The target was mouse StAR-related lipid transfer protein 4 (Stard4).

Target sequence: ASISTKLQNTLIQYHSIKEDEWRVAKKVKDVTVWRKPSEEFNGYLYKAQGVMDDVVNNVIDHIRPGPWRLDWDRLMTSLDVLEHFEENCCVMRYTTAGQLLNIISPREFVDFSYTVGYEEGLLSCGVSVEWSETRPEFVRGYNHPCGWFCVPLKDSPSQSLLTGYIQTDLRGMIPQSAVDTAMASTLANFYSDLRKGLR

Starting antibody Fv, numbered sequentially along each chain: VH: QVQLQESGPGLVKPSQTLSLTCTVSGYSISSGYYWGWIRQHPGKGLEWIGSIYHSGSTYYNPSLKSLVTISADTSKNQFSLKLSSVTAADTAVYYCAREVDYYEGEGYMDVWGQGTTVTVSS VL: DIQMTQSPSSVSASVGDRVTITCKASQGINSYLAWYQQKPGKAPEPLIYAASYLQSGVPSRFSGSGSGTDFTLTISSLQPEDFATYYCQQSYSTPYTFGQGTKLEIK

The two are predicted to dock like this:
């Protein structure tokens, strides 16, 4: 099995985790963020869910690597496609802004990205890969298996339900309480920033 | 410096619609943040009414949702509050505020207007 | 809705005193708590976000702590300009809710 098949199966497994295993981390502006301990690292697996006022293809096209991501995602400061395998998969390198008054300094990630069909919608998923080149202005973080499920909203063909699973090791010397606060808020704000990008 | 200023009538009769406008200077409301309304009842605490995102998305306190409308006019750099069917219970000082829209600060009001007193009375 | 309860409702103190105000949430809110200062006739002004981070320009004598349900605001050495009413506010879930306030009075 390829990296893409293993990644896809992992995200489908996360999407099947029973509701009682999750604890609410933040619930604002029609977005709910939950978390549970990660099995991949000493941290949390986050789940976020909210309705988008757009169709699946457009929502996912704005999330997956592409020309629109930097237009709306205020946390992401750069994005480069390092290797292009097929239209639906690549290796990308992206950077994030500093957070919480520089307690979380700028990060970079090198991720494999894979987009595939899921039920009546799409799954765009990713995982960090090894990449030897580093840059001194960034701390290299690591995304464990992560992704976004987007399916049409029942009885509303102009809307979709967007569900994300995120588990990021930010690395470095950051107080855990700062990490926990920043992660849930970042996920909630992802939805509001994406809604700006979809207009 | 970002400044917010409320305007509107200070006296409103019961069953009418309360209409307030917040004028923003020093920052474009279409550049980010949420823009919100908070009221403070006489001798009581603060109550969040709702917020608008510059794309037009609105979020209201459920206790007021059927009565409240928040809107934005980006060409005038203003956002507005309408509260229908007011009663004496709606007498309060009304504040507009900028609500932080980034990660750990979301829901925090970092800039406030001076407030405008609205009295609902016959 | 999450109820925020402040203690005490009022406190009398002298310049130079150390003052502690508490805020209790009706359920866990992690660290999604802000503190505001309001002087008579004025709008609230931001002090602290995310339970413990000072807003830019706020004097270092102010500090915040806590997580979950129990939070404190501490003024380490009270100054004349600190006599005001203080409010906590949760941003864990909408609707956002505020504590009922704590009035800090001279003497």
């Amino acid at each position: 099995a390829s990296i893409s098949t293993k990644l896809q199966n992992t995200l489908i497994q996360y999407h099947s985790i029973k509701e009682d295993e999750w604890r609410v981390a933040k619930k604002v502006k029609d977005v709910t963020v939950w978390r549970k301990p990660s099995e991949e690292f000493n941290g949390y697996l986050y789940k976020a869910q909210g309705v988008m006022d757009d169709v699946v293809n457009n929502v996912i096209d704005h999330i997956r690597p592409g020309p629109w991501r930097l237009d709306w995602d205020r946390l992401m400061t750069s994005l480069d496609v390092l290797e292009h395998f097929e239209e639906n998969c690549c290796v990308m390198r992206y950077t994030t802004a500093g957070q919480l008054l520089n307690i979380i300094s700028p990060r970079e990630f090198v991720d494999f990205s894979y987009t595939v069909g899921y039920e009546e919608g799409l799954l765009s998923c990713g995982v960090s890969v090894e990449w030897s080149e580093t840059r001194p202005e960034f701390v290299r973080g690591y995304n464990h298996p992560c992704g976004w499920f987007c399916v049409p909203l029942k009885d509303s063909p102009s809307q979709s339900l967007l569900t994300g699973y995120i588990q990021t090791d930010l690395r470095g010397m950051i107080p855990q309480s700062a990490v926990d606060t920043a992660m849930a808020s970042t996920l909630a704000n992802f939805y509001s920033d994406l809604r700006k990008g979809l207009r | 410096q970002v400044q917010l200023q409320e305007s509107g009538p200070g006296l409103v009769k019961p069953s009418q619609t309360l209409s307030l406008t917040c004028t923003v200077s020093g920052y474009s409301i279409s550049s980010g943040y949420y823009w919100g309304w908070i009221r403070q009842h006489p001798g009581k605490g603060l109550e969040w009414i709702g917020s608008i995102y510059h794309s037009g998305s609105t979020y209201y306190n459920p206790s007021l949702k059927s009565l409240v409308t928040i809107s934005a006019d980006t060409s005038k750099n203003q956002f507005s509050l309408k509260l229908s069917s007011v009663t004496a219970a709606d007498t309060a000082v009304y504040y507009c505020a900028r609500e932080v829209d980034y990660y750990e600060g979301e829901g925090y009001m970092d800039v406030w207007g001076q407030g405008t007193t609205v009295t609902v009375s016959s | 809705d999450i109820q925020m309860t402040q203690s005490p409702s009022s406190v009398s103190a002298s310049v130079g005193d150390r003052v502690t105000i508490t805020c209790k949430a009706s359920q866990g809110i992690n660290s999604y708590l802000a503190w505001y200062q309001q002087k008579p006739g004025k709008a609230p002004e931001p002090l602290i976000y995310a339970a413990s981070y000072l807003q830019s320009g706020v004097p270092s004598r102010f500090s915040g702590s806590g997580s979950g349900t129990d939070f404190t605001l501490t003024i380490s050495s009270l100054q004349p300009e600190d006599f005001a009413t203080y409010y906590c506010q949760q941003s864990y879930s909408t609707p956002y809710t505020f504590g009922q306030g704590t009035k800090l009075e001279i003497k």

All structures and binding outcomes reported here came from computation rather than experiment.

## Step 1

With heavy-chain E104D and G105Y and light-chain S93E, predicted binding improved greatly. The shorter heavy-chain D104 kept the hydrogen bond to the backbone of target L100 and packed against Q99, while heavy-chain Y105 reached target T181 from a position with no steady contact before. Light-chain E93 lay against target K27, as serine had. No substitution could be credited alone, and all three entered the parent sequence.

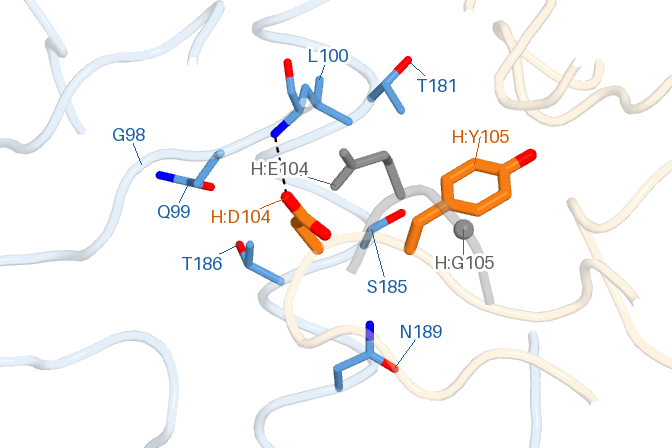
Heavy-chain E104D and G105Y near target Q99, L100 and T181, with the old binder overlaid on the new pose (old side chains gray, new orange, target blue). Dashes in these pictures mark polar contacts in a single prediction; the description keeps to bonds found in a majority of the models.

## Step 2

Heavy-chain D101E and Y105S with light-chain E93S were compared with the parent sequence, which held a large predicted advantage. Heavy-chain E101 retained salt bridges to target R74 and K196, but S105 lost target T181, and heavy-chain Y102 and Y103 lost backbone hydrogen bonds to target N189. The longer acid may have displaced the loop, although its effect was not isolated.

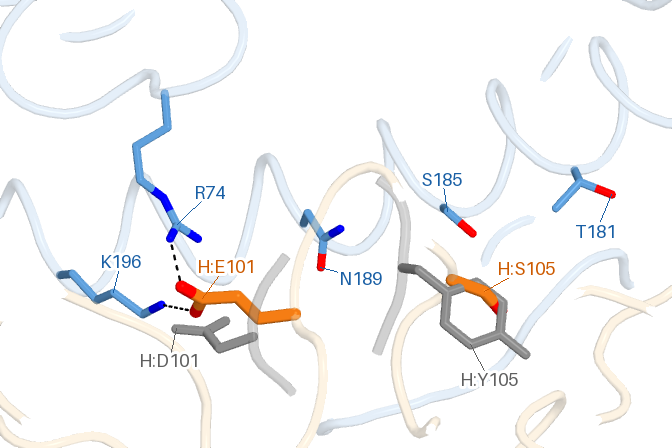
Heavy-chain D101E and Y105S near target R74, T181, N189 and K196.

## Step 3

For heavy-chain Y105T with light-chain E93S, modelled binding was essentially unchanged, and the parent sequence was retained. Heavy-chain T105 gave up target T181 and only grazed N189, while light-chain S93 hydrogen-bonded to the backbone of target K27. Either the tyrosine and glutamate added little, or the changes offset each other.

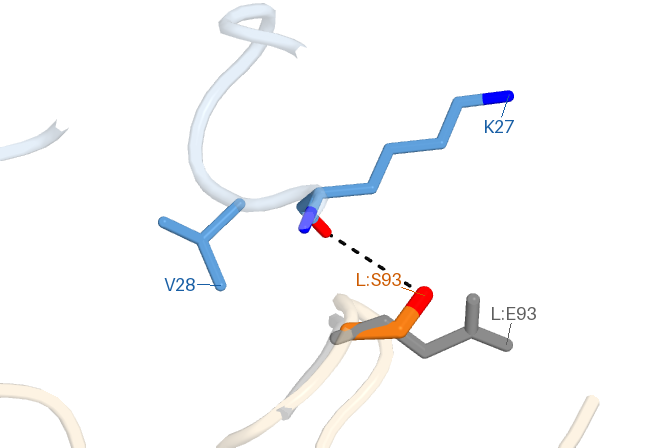
Light-chain E93S beside target K27 and V28.

## Step 4

Heavy-chain Y102S and Y105S were tried with light-chain E93S, and binding rose, according to the model. Heavy-chain S102 kept the backbone hydrogen bond to target N189, which required no aromatic ring. Heavy-chain S105 lost target T181, but heavy-chain E106 and Y34 gained hydrogen bonds to target S185 and S192, respectively. Smaller side chains may have let the loop settle against the target helix. The variant became the parent sequence.

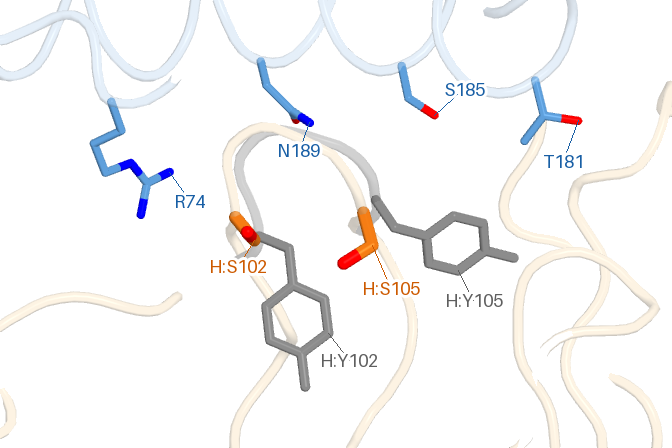
Heavy-chain Y102S and Y105S near target T181, S185 and N189.

## Step 5

The combination of heavy-chain S57E and S102Y with light-chain S93E lost by a wide margin in predicted binding. Heavy-chain E57 only brushed the basic target residues R195, K196 and R199, forming no salt bridge, and light-chain E93 stayed against target K27. Heavy-chain positions 102 and 103 both lost backbone hydrogen bonds to target N189, suggesting that the ring fitted this version of the loop poorly.

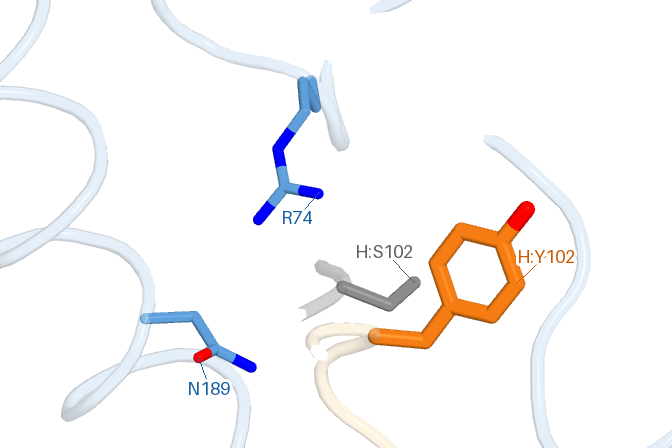
Heavy-chain S102Y near target R74 and N189.

## Step 6

With heavy-chain S57N and S102T and light-chain N30Y, predicted binding worsened. Light-chain Y30 exchanged a hydrogen bond to the backbone of target A25 for one to V24 and packed against A25 and R35. Heavy-chain T102 preserved the bond to target N189, and heavy-chain N57 made only marginal contacts. Heavy-chain Y34 lost target K196, but several hydrogen bonds formed elsewhere, so the contacts did not readily explain the decline.

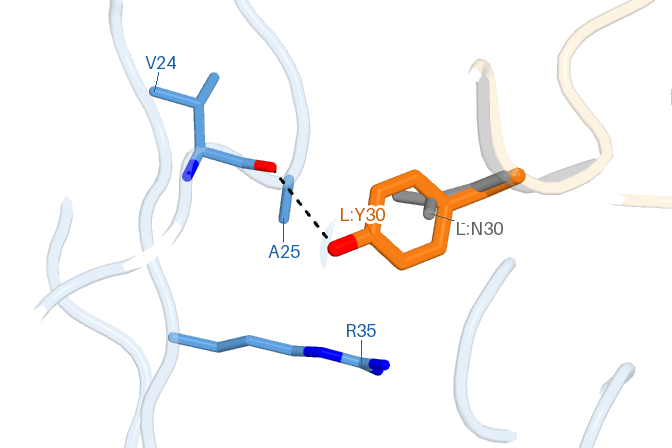
Light-chain N30Y beside target V24, A25 and R35.

## Step 7

Against heavy-chain S102Y and D104L, the parent sequence had a large computed advantage. Heavy-chain L104 packed against target L100 and T181 but, lacking a polar side chain, could not replace the aspartate's hydrogen bond to the L100 backbone. Heavy-chain Y102 left target N189 for R74. Either lost hydrogen bond could have contributed.

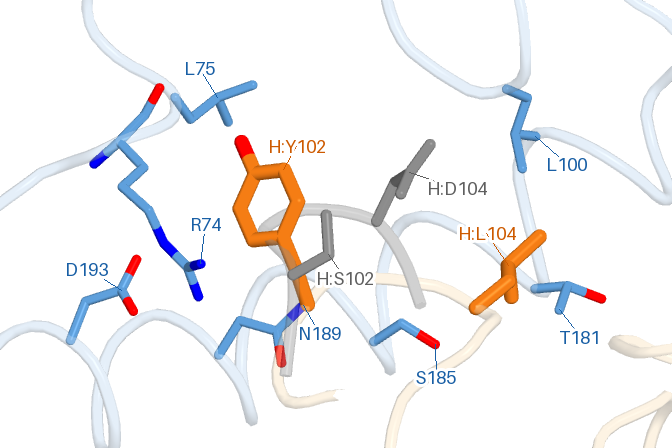
Heavy-chain D104L and S102Y near target R74, L100, T181 and N189, with the old binder overlaid on the new pose.

## Step 8

For heavy-chain S102Y with S105L, modelled binding deteriorated sharply. Heavy-chain L105 found a hydrophobic partner in target L100, but heavy-chain Y102 held no stable contact, and neighbouring D101 lost its backbone hydrogen bond to target R74. The added nonpolar packing apparently did not compensate for weaker polar anchoring.

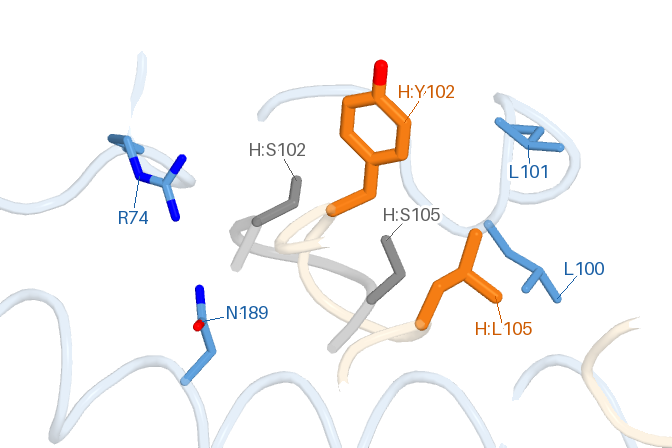
Heavy-chain S102Y and S105L near target R74, L100 and N189.

## Step 9

Heavy-chain S57D and S102Y were tried with light-chain S93D, and predicted binding dropped steeply. Heavy-chain Y102 packed against target R74, T186, N189 and D193, heavy-chain D57 reached target K196, and light-chain D93 remained on target K27. However, heavy-chain Y34 lost target K29, S192 and K196. The new ring may have been accommodated at the expense of another loop.

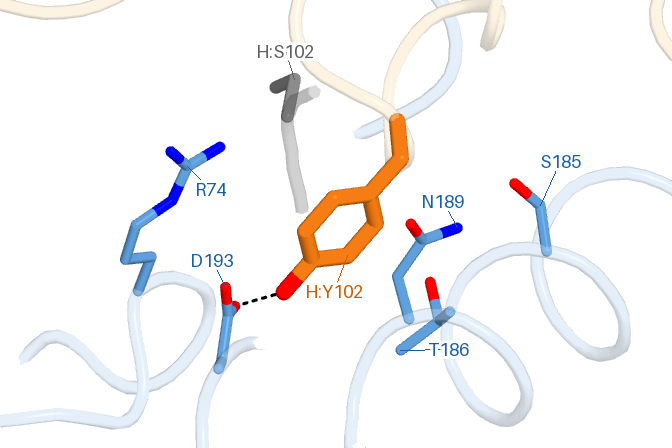
Heavy-chain S102Y among target R74, S185, T186, N189 and D193.

## Step 10

Heavy-chain S102T with light-chain N30Y and Y92W was a narrow winner in predicted binding. Light-chain Y92 had lain along target residues V24 to K27. The larger tryptophan kept contact with A25 and K26 while reaching T181 and A184 on the target helix. Light-chain Y30 moved from target A25 to D180 and T181, whereas heavy-chain T102 lost the bond to target N189. Aromatic packing across strand and helix plausibly supplied the gain, and all three substitutions were carried forward.

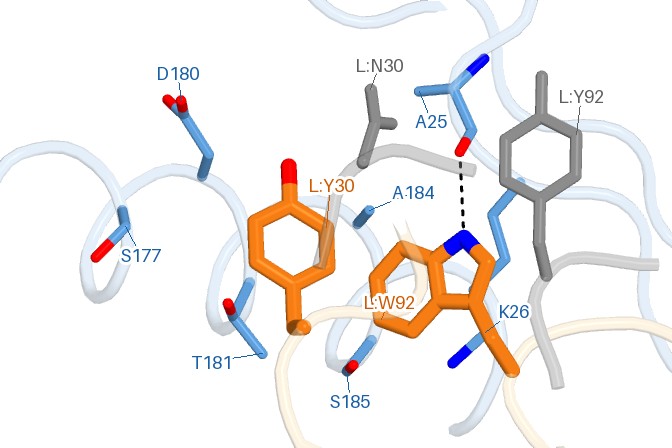
Light-chain Y92W and N30Y near target K26, D180, T181 and A184.

## Step 11

With heavy-chain T102Y and light-chain A50K and W92Y, predicted binding worsened greatly. The binder could not be placed reliably, so its contacts offered no explanation. The substitutions removed the tryptophan spanning target K26 and A184 and added positive charge against a largely basic site, but their individual costs remained unknown.

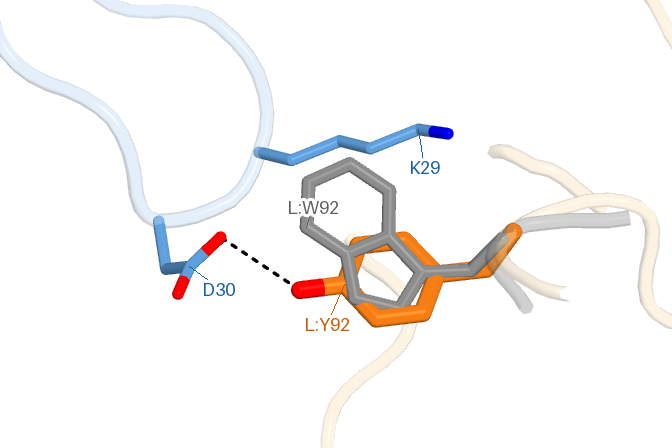
Light-chain W92Y with target K29 and D30, the old binder overlaid on the new pose.

## Step 12

Light-chain S93Y tied with the parent sequence in computed binding and was not retained. The tyrosine replaced a hydrogen bond to the backbone of target K27 with packing against K26 and K27. Heavy-chain Y103 and E106 gained hydrogen bonds to the target helix while heavy-chain D104 lost its bond to target L100, consistent with an even exchange.

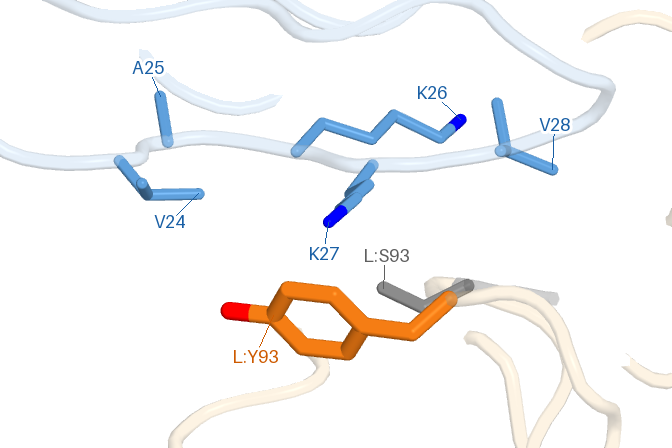
Light-chain S93Y beside target K26 and K27.

## Step 13

For heavy-chain Y59I alone, modelled binding deteriorated. The tyrosine had packed against target K29 and D30 and hydrogen-bonded to R195, whereas isoleucine kept only K29. Heavy-chain D101 also traded its salt bridge to target R74 for one to K29. The ring's reach and its hydroxyl therefore appeared useful here.

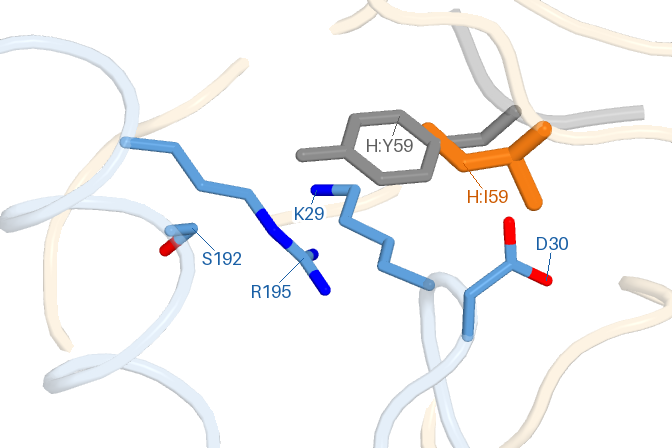
Heavy-chain Y59I near target K29, D30 and R195.

## Step 14

Heavy-chain S57N was tried alone, and binding held steady in the model. Asparagine packed against target R195, which serine had only skimmed, but heavy-chain D104 lost its Q99 contact and its L100 hydrogen bond on the target. These changes may have cancelled, and the parent sequence stood.

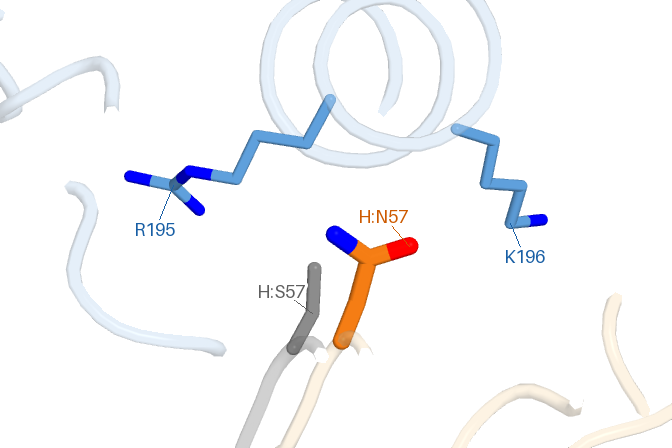
Heavy-chain S57N near target R195 and K196.

## Step 15

Light-chain Y53T was neutral for predicted binding and was not adopted. The shorter threonine gave up the tyrosine's packing against target L101, suggesting that this hydrophobic contact contributed little.

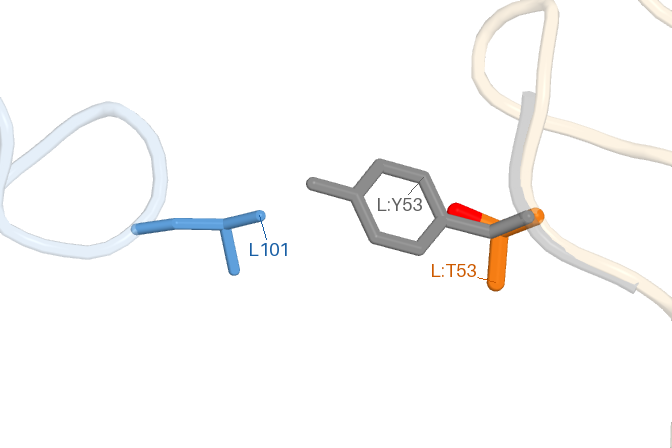
Light-chain Y53T beside target L101.

## Step 16

With heavy-chain S57N and S105T, predicted binding improved slightly, and both entered the parent sequence. Heavy-chain N57 again packed against target R195, while position 105 had no persistent target contact before or after. Because S57N alone had been neutral, the branched threonine may have helped by restraining its loop, although no contact demonstrated this.

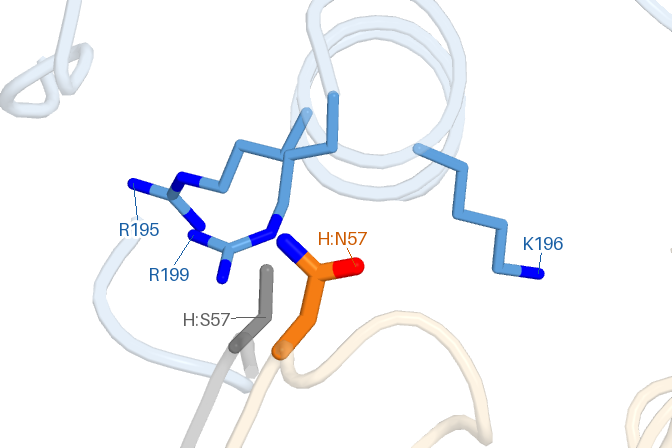
Heavy-chain S57N near target R195, K196 and R199.

## Step 17

Between the variant with heavy-chain D101Q and light-chain W92I and the parent sequence, the predicted advantage lay heavily with the parent. No dependable pose emerged. Glutamine removed the charge that had paired with target R74 and K196, and isoleucine removed the ring that had covered K26, T181 and A184. Either loss could have destabilized the complex.

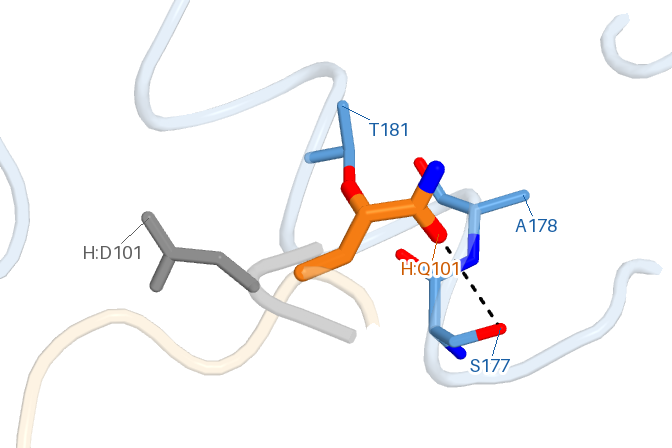
Heavy-chain D101Q with target S177, A178 and T181, the old binder overlaid on the new pose.

## Step 18

For heavy-chain T102E with light-chain K24R and Y30N, modelled binding remained about the same, and the parent sequence was kept. Heavy-chain E102 only grazed target R74, as threonine had, and light-chain position 24 stayed off the interface. Light-chain N30 lost target D180 but hydrogen-bonded to T181, suggesting that a polar contact could replace the ring.

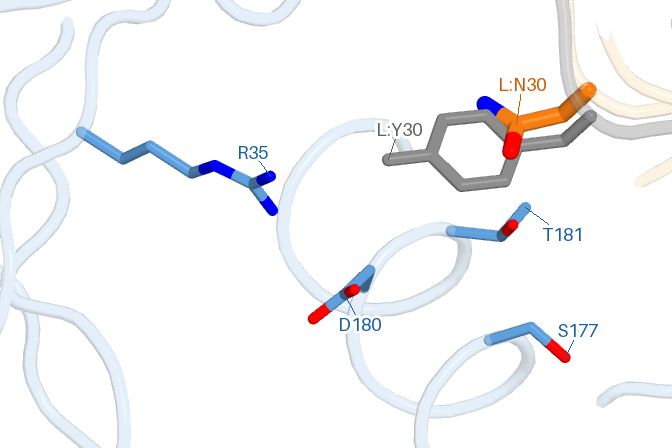
Light-chain Y30N near target D180 and T181.

## Step 19

Heavy-chain G56Y was tried, and predicted binding held steady. The tyrosine packed against target R199, where glycine had made no lasting contact. This addition, probably at the edge of the site, brought no evident benefit and was not carried forward.

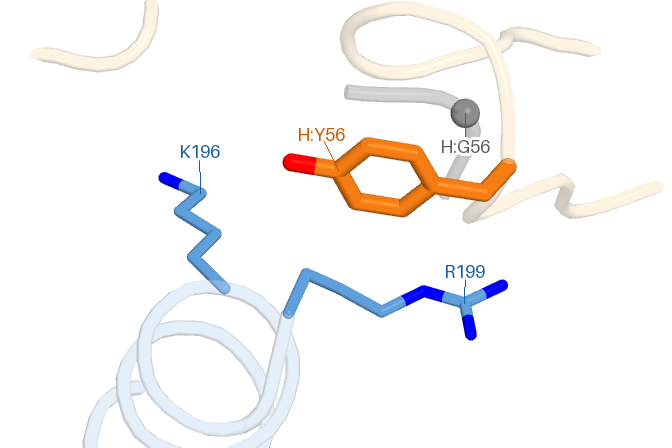
Heavy-chain G56Y near target K196 and R199.

## Final design and target preferences

The best design came from step 16, with a confidently modelled interface and far better predicted binding than the start. It carried heavy-chain S57N, Y102T, E104D and G105T and light-chain N30Y and Y92W.

Final sequence: VH: QVQLQESGPGLVKPSQTLSLTCTVSGYSISSGYYWGWIRQHPGKGLEWIGSIYHSGNTYYNPSLKSLVTISADTSKNQFSLKLSSVTAADTAVYYCAREVDTYDTEGYMDVWGQGTTVTVSS VL: DIQMTQSPSSVSASVGDRVTITCKASQGIYSYLAWYQQKPGKAPEPLIYAASYLQSGVPSRFSGSGSGTDFTLTISSLQPEDFATYYCQQSWSTPYTFGQGTKLEIK

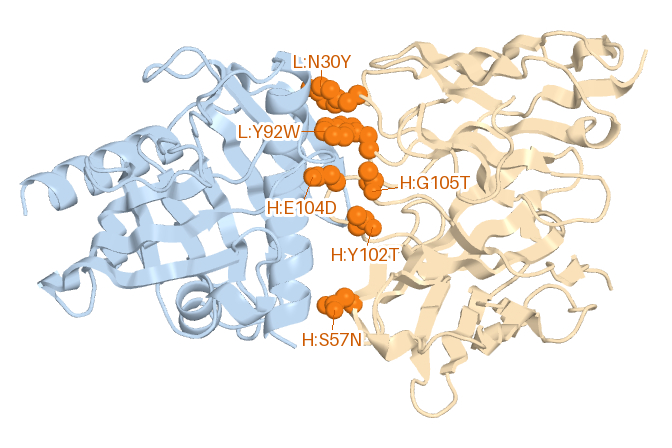
The final complex, with the target pale blue, the binder pale orange and side chains that differ from the start as orange spheres.

The predictions favored an acidic third heavy-chain loop, with E99 paired to target K29, D101 to target R74 and K196, and D104 hydrogen-bonded to the backbone of target L100. E104D was the only substitution to survive from the large first gain, although it was never tested alone. Aromatic residues were favored at heavy-chain 59, against target K29 and D30, and apparently at light-chain 92, where tryptophan linked the target's strand and helix. Heavy-chain Y34 and Y103 and light-chain T94 and Y96 also held the modelled interface but were never varied.

Small polar residues suited heavy-chain 102 and 105, with glutamate also tolerated at 102. Once tyrosine had left heavy-chain 102, every variant restoring it was predicted to bind far worse, though always alongside other substitutions. The predictions also disfavored heavy-chain Y59I and the combinations that replaced heavy-chain D101 or light-chain W92, placed leucine at heavy-chain 104 or 105, or put an acid at heavy-chain 57. Overall, they favored preserving the salt bridges and backbone hydrogen bonds over simply adding bulk.